# Fitting an Antibody to a Plasmid Stabilization Protein

An arginine sits at the end of a helix in our target, a plasmid stabilization protein from Rhodospirillales, and both chains of the starting antibody Fv reach for it. Around it lie acidic residues, tyrosines and more arginines.

Target sequence: MIAFTPEARQQVSDLRQYYEERDRPAAIRGLSDALEAAWKRIVANPAAGLAAPRPYPALASRGRAWIKSGRYWIAYSTTDTPVIVGVFYDAADIPNRV

Starting design: VH: QVQLQQSGPELVRPGASVKISCKASGYTSLFYETNWVKQRPGQGLEWIGWIDPADGETKYNEKFKGKATLTVDKSSSTAFMQLSSLTSEDSAVYFCATWRLNAGLYWGQGTTVTVSS VL: DIVMTQAAFSNPVTLGTSASISCRSSKSLVHKNGKNMLYWYLQRPGQSPQLLIYRASNRASGVPDRFSGSGSGTDFALRISRVEAEDVGVYYCGQALGQSFTFGTGTKLELK

Predicted starting complex, target first:
């Protein structure tokens, strides 16, 4: 099972609600696939993530890493057991949400 | 507060093209789809289409296919609409509006396009 | 295409009294999640539209409680209690079922 913080779980839920209400079922499947692919990469090599999302190098923070999976930027904790701490569908809004 | 700032009024000749912009300002971005809506003087609201700022996916009202082209510039959080082959029928105010979850459309101030005869 | 029908004018109202504006859709606006995908906007003279009501009955942030929405399926209403001068304008209903939007033709609220 993919591990999420409560905040990251809410972000995923909000994206699914948005896609559902806007009748975009292929995007819902794409989100699920992106999360599964990201989780496999995170578990396999937690150290391989980026220190910051590419548009925002100043967001580098200890104990947090980033990967891009599909169209999504995904932040995860690297301190102990990996957990997804953020899911962002547009990099432009990351500074306002971290 | 969501603020959408649109480019200024355009006076153009028939047959030309025009490109108008919509930029999110303040703390917010073009996170969700950006819609474009036409309003001719004394008329109602007519949906043109939307664009997803994350990947550039679009949906158009069939009436506006070939007339309107929607694009985004992710680096500046700016959406654009180009109107081609302008006629007097295209003289209108054009609004951008962003969709907000658990709300609806939040609108820019509008851009007046006047096609001179 | 979903057609949204509104009368062009409401009955003129006296300040402090109530007004009601109707909207009818050609198809049910009930989403498979059970929610009515119907929205109300006010366009005051010289201004852009402002969201008042989302999903038929929910007031948008900052909208006074004298505005209320009701209805389901194909028949919807916006009620304005204690009408104020700033409420003058054109009221649009809009549907957001699926990927496209359709607006009603607008109902003008007039005083007196």
């Amino acid at each position: 099972m993919i591990a999420f913080t409560p905040e990251a779980r809410q972000q995923v839920s909000d994206l699914r609600q948005y896609y559902e209400e806007r009748d975009r079922p292929a995007a819902i499947r794409g989100l699920s696939d992106a999360l599964e692919a990201a989780w496999k990469r995170i578990v396999a090599n937690p150290a391989a993530g980026l220190a910051a999302p590419r548009p925002y190098p100043a967001l580098a923070s200890r104990g947090r890493a980033w990967i891009k999976s599909g169209r999504y930027w995904i932040a995860y904790s690297t301190t102990d057991t990996p957990v997804i701490v953020g899911v962002f569908y547009d990099a432009a809004d990351i500074p306002n949400r971290v | 507060q969501v603020q959408l700032q649109q480019s200024g009024p355009e006076l153009v000749r028939p047959g030309a093209s025009v490109k108008i912009s919509c930029k999110a300002s303040g703390y917010t971005s073009l996170f969700y789809e950006t819609n474009w809506v036409k309003q001719r003087p004394g008329q109602g609201l007519e949906w043109i289409g939307w664009i997803d700022p994350a990947d550039g996916e679009t949906k158009y009202n069939e009436k506006f296919k070939g007339k309107a082209t929607l694009t985004v510039d992710k680096s500046s959080s700016t959406a654009f609409m180009q109107l081609s082959s302008l006629t007097s029928e295209d003289s209108a105010v054009y609004f951008c509006a962003t969709w907000r979850l658990n709300a609806g459309l939040y609108w820019g101030q509008g851009t007046t396009v006047t096609v001179s005869s | 295409d979903i057609v949204m029908t509104q009368a062009a004018f409401s009955n003129p109202v006296t300040l402090g009294t109530s007004a009601s504006i109707s909207c009818r859709s050609s198809k049910s606006l009930v989403h498979k999640n059970g929610k009515n995908m119907l929205y109300w906007y006010l366009q005051r003279p010289g201004q852009s539209p402002q969201l008042l009501i989302y999903r038929a009955s929910n007031r948008a942030s900052g909208v006074p409680d004298r505005f209320s929405g009701s209805g389901s399926g194909t028949d919807f209403a916006l009620r304005i209690s204690r009408v104020e001068a700033e409420d003058v304008g054109v009221y649009y209903c809009g549907q957001a079922l699926g990927q496209s939007f359709t607006f009603g033709t607008g109902t003008k609220l007039e005083l007196k």

Every structure and binding change here is computed, not measured. Numbering runs sequentially along each chain. Binder residues are marked heavy-chain or light-chain, and unmarked residues belong to the target. Each step is built on the running best and compared with it.

## Around Arg22 and Tyr89

Problem 1. What's the predicted binding verdict on heavy-chain F31K and W99E?

Solution. Indifferent: no real change. Heavy-chain Trp99 rests against Tyr18 and Arg22. Its glutamate replacement hydrogen-bonds to Tyr18 and forms salt bridges with Arg22 and Arg24. But the pose shifts, heavy-chain Glu33 and Asp52 lose their bridges to those arginines, and heavy-chain position 31 loses its backbone hydrogen bond to Tyr89. Gains and losses seem to cancel, and the starting design stays.

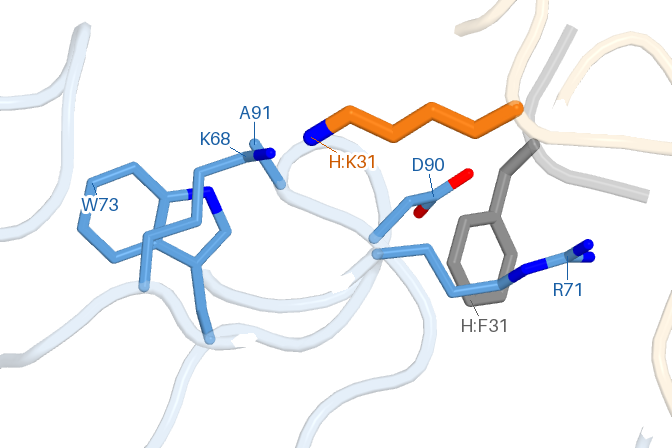
Heavy-chain F31K near Arg71 and Asp90, with the old side chain gray, the new one orange and target residues blue. Here and below, any dashes link polar atoms that lie close in one sampled model; the text follows the consensus of the predictions, so the two can differ.

Problem 2. What does light-chain A96E do to modelled binding?

Solution. It weakens it sharply, leaving no reliable pose. Light-chain Ala96, in CDR-L3, only grazes Glu21 and Arg22. A glutamate might pair with the arginine, but probably crowds the site or repels Glu21 instead.

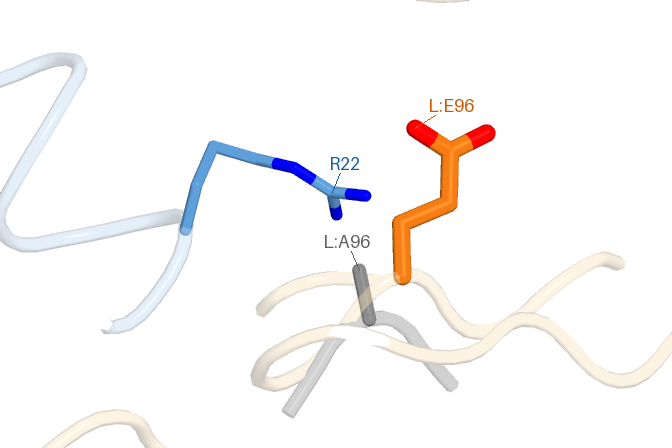
Light-chain A96E beside Arg22.

Problem 3. Does heavy-chain S29F improve predicted recognition of the target?

Solution. No, recognition worsens. The serine skims Ala92 and Asp93, and the ring finds no real foothold. Heavy-chain Leu30 and Phe31 gain packing, but heavy-chain Phe31 and Tyr32 lose their contacts with Tyr89, suggesting an unhelpful rearrangement of CDR-H1.

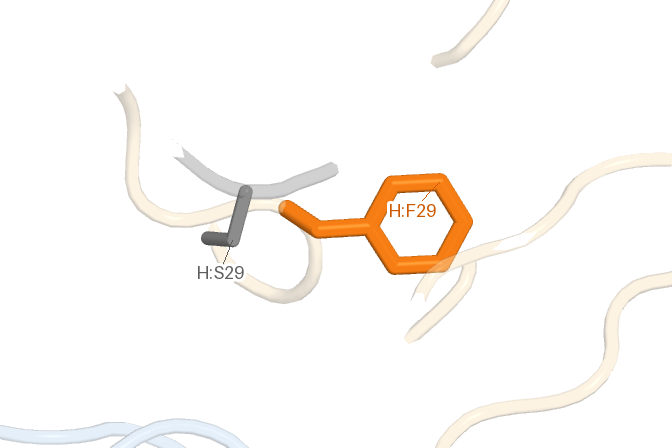
Heavy-chain S29F, with the old binder laid onto the new pose.

Problem 4. If we make heavy-chain D55E, do we lose predicted affinity?

Solution. No, it holds about level. The CDR-H2 aspartate forms a salt bridge with Arg71, whereas the longer glutamate merely brushes it. That bridge may contribute little. The running best is unchanged.

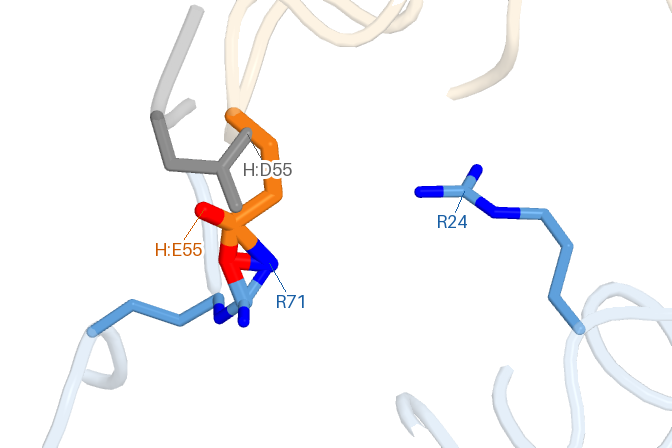
Heavy-chain D55E with Arg24 and Arg71.

Problem 5. What's the computed verdict on light-chain G98N and S100G?

Solution. Indifferent, so neither is kept. Light-chain position 98 still hydrogen-bonds to Arg22 through its backbone, which asparagine can offer as well as glycine. Light-chain position 100 stays marginal, and heavy-chain Phe31 loses its bond to Tyr89 at no evident cost.

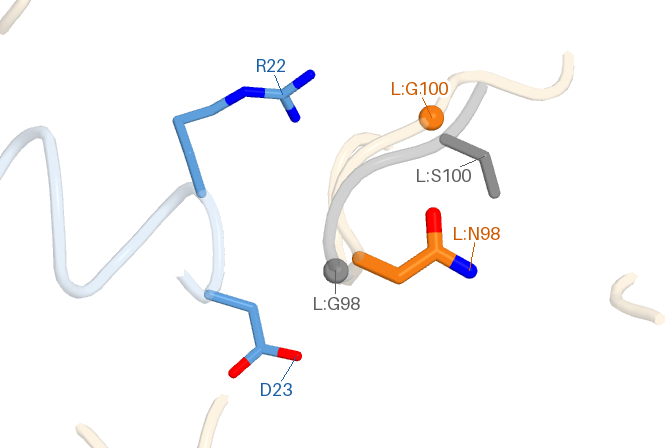
Light-chain G98N and S100G near Arg22 and Asp23.

## Glu21 and the tyrosine patch

Problem 6. What does light-chain M37L do to predicted binding?

Solution. It strengthens it, and this design becomes the running best. Both side chains lie against Glu21 from CDR-L1. New hydrogen bonds appear elsewhere: heavy-chain Glu33 to Tyr18, heavy-chain Asn102 to Asp14, and light-chain Gly98 to the Glu21 backbone. The shorter, less flexible leucine may let the helix seat better.

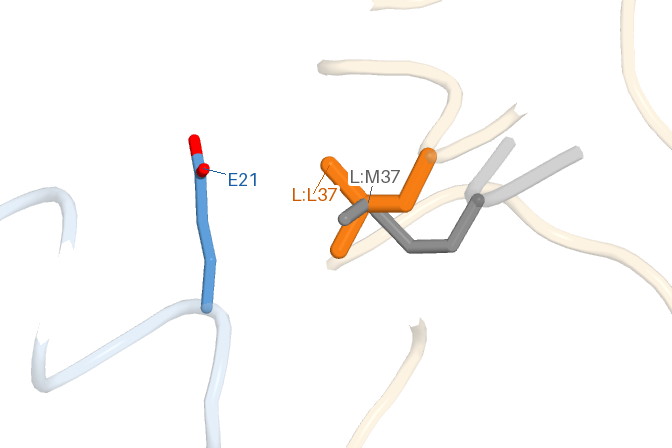
Light-chain M37L beside Glu21.

Problem 7. Do heavy-chain Y32F and light-chain H31L, K35A and G98T improve modelled recognition?

Solution. No, it is far worse, with no dependable pose. Heavy-chain Tyr32 lies against Tyr18 and Tyr89, light-chain His31 bonds to the Glu20 backbone, and light-chain Gly98 bonds to Glu21 and Arg22. Light-chain Lys35 hardly makes contact. Losing the histidine's hydrogen bond is a plausible cause, but no swap is isolated.

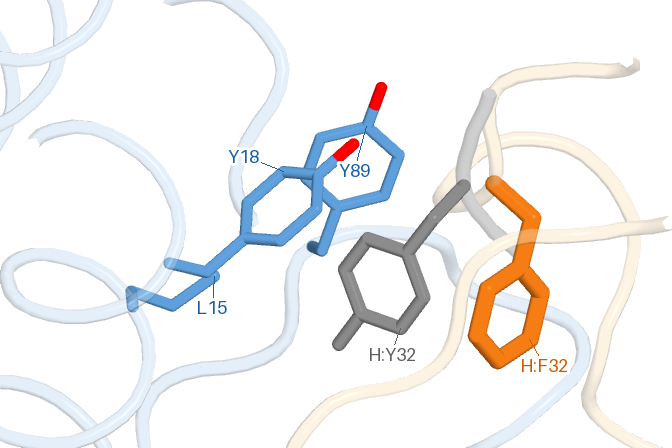
Heavy-chain Y32F laid onto the earlier pose, with Leu15, Tyr18 and Tyr89.

Problem 8. If we make heavy-chain Y27R and F31Y, does predicted affinity fall?

Solution. No, it is about the same, and we keep the running best. The arginine, like the tyrosine before it, only skims the area around Asn96. Heavy-chain position 31 trades packing on Asp93 for Tyr89 and Asp90, and regains a backbone bond to Tyr89, apparently an even exchange.

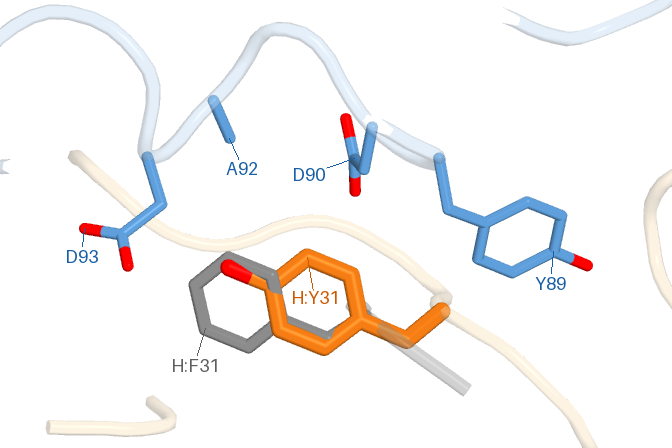
Heavy-chain F31Y with Tyr89, Asp90 and Asp93.

Problem 9. What's the predicted verdict on heavy-chain Y32W, W50Y and A54F with light-chain G98W?

Solution. Unfavorable: weaker binding. Heavy-chain Trp32 keeps both tyrosine contacts, and heavy-chain Tyr50 adds a hydrogen bond to Arg24. However, heavy-chain Phe54 loses the alanine's contact with Tyr89, and light-chain Trp98 gives up the glycine's bonds to Glu21 and Arg22. Heavy-chain Glu33, Asp52 and Glu57 also lose polar contacts. The added bulk may displace this network.

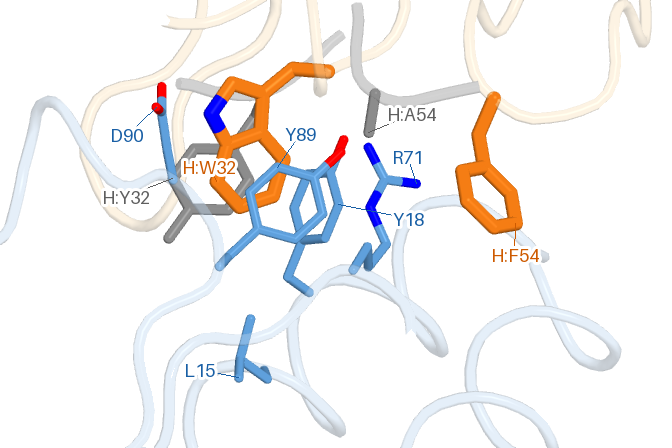
Heavy-chain Y32W and A54F with Tyr18, Arg71 and Tyr89.

Problem 10. What do heavy-chain S29R and L101T with light-chain L37R and Q99M do to modelled binding?

Solution. They weaken it, and the pose shifts. Heavy-chain Arg29 reaches Ala92, and light-chain Arg37 bonds to the Glu20 and Glu21 backbone. But heavy-chain Thr101 meets Gln17 instead of the leucine's Asp14, Leu15 and Tyr18. Light-chain Met99 cannot make the glutamine's hydrogen bond to Asp23, and light-chain His31 releases Glu20. These losses may outweigh the gains.

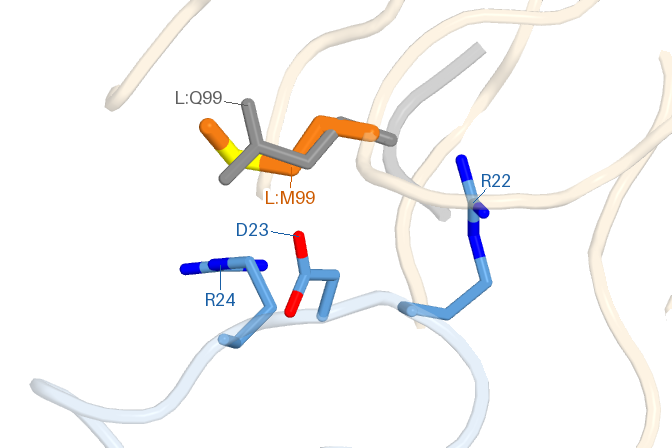
Light-chain Q99M with Arg22, Asp23 and Arg24.

## Arg24 and the helix beside it

Problem 11. Do heavy-chain F31I and E33D improve predicted recognition?

Solution. Yes, and both enter the running best. The isoleucine keeps the Asp93 contact and adds Tyr89. The shorter acid still hydrogen-bonds to Tyr18 but moves its salt bridge from Arg22 to Arg24. Light-chain Gln99 also settles against Arg24, while CDR-L3 loses some bonds to Arg22. Either swap, or both, could explain the gain.

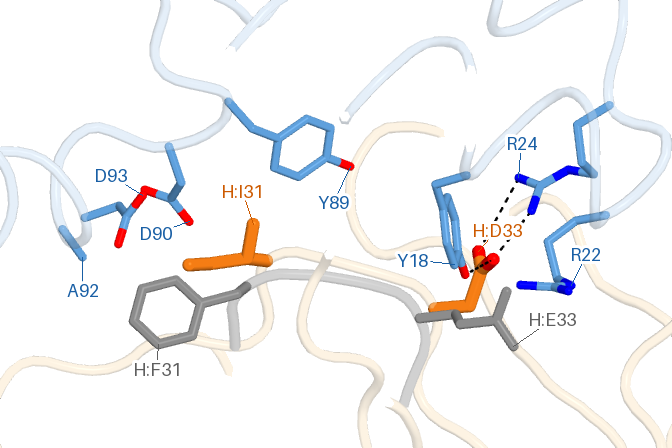
Heavy-chain F31I and E33D with Tyr18, Arg22, Arg24, Tyr89 and Asp93.

Problem 12. If we make heavy-chain D33W and light-chain H31R, L37N and Y39E, do we lose predicted affinity?

Solution. Yes, steeply, and no trustworthy pose emerges. Tryptophan cannot reproduce the salt bridge to Arg24. The light-chain swaps replace the histidine bonded to Glu20 and the leucine against Glu21, and put an acid near Glu21. Any of these could be responsible.

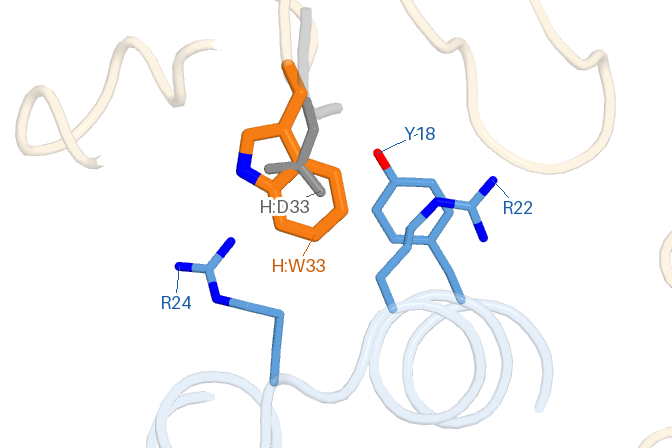
Heavy-chain D33W with Tyr18, Arg22 and Arg24.

Problem 13. What's the computed verdict on light-chain K35N?

Solution. Indifferent, so the lysine stays. It only brushes Gln17 and Glu21, while asparagine hydrogen-bonds to Glu21. The new bond may simply offset the loss of a positive charge near an acidic surface.

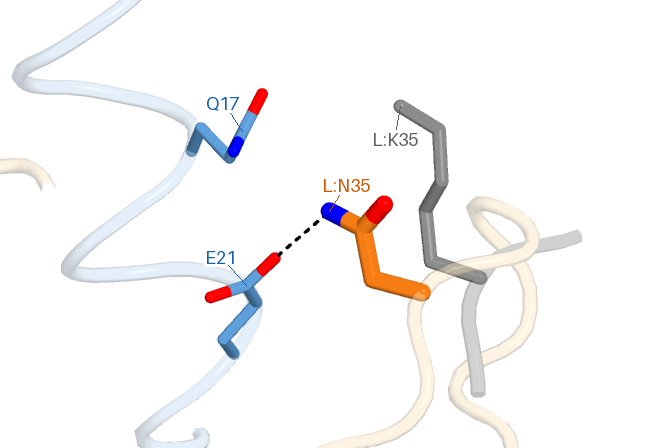
Light-chain K35N with Gln17 and Glu21.

Problem 14. What do heavy-chain S29G and light-chain H31L do to predicted binding?

Solution. They weaken it severely, with no convincing pose. The serine hardly meets the target, whereas the histidine lies against Glu20 and Glu21 and makes a hydrogen bond that leucine's side chain cannot. Steps 7 and 12 also replace it and fare similarly. That implicates the histidine, although it is never swapped alone and glycine could loosen CDR-H1.

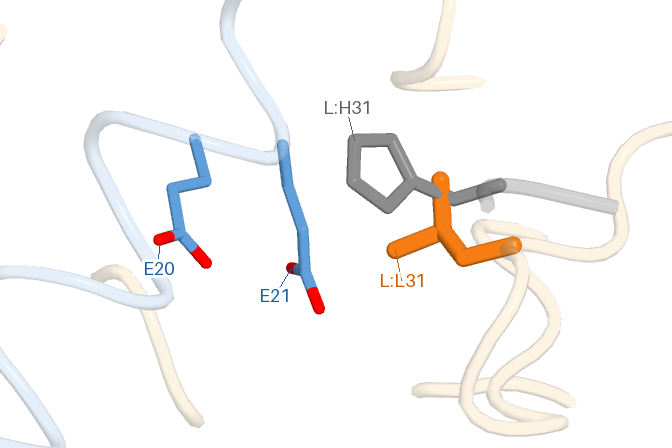
Light-chain H31L laid onto the earlier pose, with Glu20 and Glu21.

Problem 15. Do heavy-chain L30T, Y32M, A54P and W99A improve modelled recognition?

Solution. Yes, and all four join the running best. Where the leucine only grazes Asp90, heavy-chain Thr30 meets Tyr89 and hydrogen-bonds to Arg97. Flexible heavy-chain Met32 adds Tyr18 and Tyr19 to the tyrosine's contacts with Leu15 and Tyr89. Heavy-chain Pro54 keeps Arg71 and adds Tyr89. Heavy-chain Ala99 gives up Arg22 but keeps Tyr18, which heavy-chain Ala103 now reaches too. Removing large rings may allow a closer fit, though the credit belongs to the set.

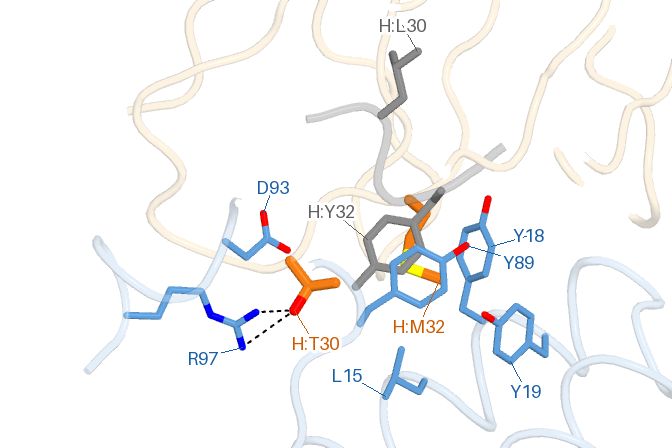
Heavy-chain Y32M and L30T with Leu15, Tyr18, Tyr19, Tyr89 and Arg97.

Problem 16. If we make light-chain L37Y, do we lose predicted affinity?

Solution. Yes, a great deal, so the leucine stays. Tyrosine keeps the packing on Glu21 and adds a hydrogen bond to it. But light-chain Arg55 loses its salt bridge and light-chain Asn33 its hydrogen bond to that glutamate, while heavy-chain Ala103 leaves Tyr18. The ring probably crowds out better partners.

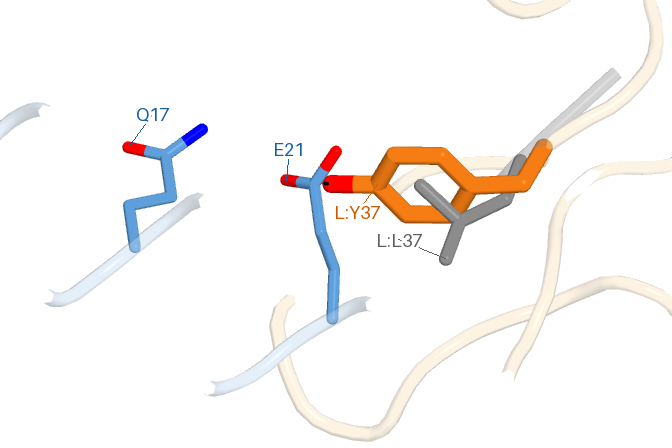
Light-chain L37Y with Gln17 and Glu21.

## The whole interface

The overall best comes from step 15 and is predicted to bind far better than the start. It carries light-chain M37L and heavy-chain L30T, F31I, Y32M, E33D, A54P and W99A.

Final design: VH: QVQLQQSGPELVRPGASVKISCKASGYTSTIMDTNWVKQRPGQGLEWIGWIDPPDGETKYNEKFKGKATLTVDKSSSTAFMQLSSLTSEDSAVYFCATARLNAGLYWGQGTTVTVSS VL: DIVMTQAAFSNPVTLGTSASISCRSSKSLVHKNGKNLLYWYLQRPGQSPQLLIYRASNRASGVPDRFSGSGSGTDFALRISRVEAEDVGVYYCGQALGQSFTFGTGTKLELK

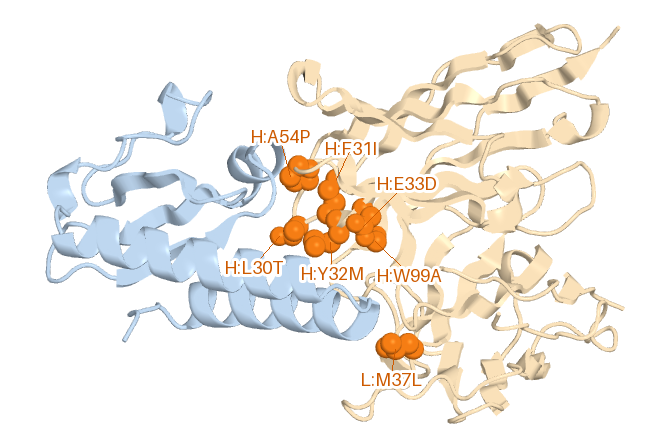
The final complex, target pale blue and binder pale orange, with changed side chains as orange spheres.

For the patch formed by Leu15, Tyr18, Tyr19 and Tyr89, the predictions favor small or flexible nonpolar side chains: heavy-chain Met32, Pro54, Ala99 and Leu101, with heavy-chain Thr30 reaching Arg97. These are supported as a group rather than individually. Arg24 is best matched by the acids at heavy-chain 33, 52 and 57, while Arg22 is held largely by the CDR-L3 backbone.

At Glu20 and Glu21, the predictions favor compact light-chain Leu37, with light-chain His31, Asn33 and Arg55 as polar partners. Heavy-chain 55 and light-chain 35 tolerate the polar alternatives tried. They disfavor glutamate at light-chain 96, phenylalanine at heavy-chain 29, tyrosine at light-chain 37 and, less certainly, replacing light-chain His31. Above all, avoid adding a contact that costs its neighbors theirs.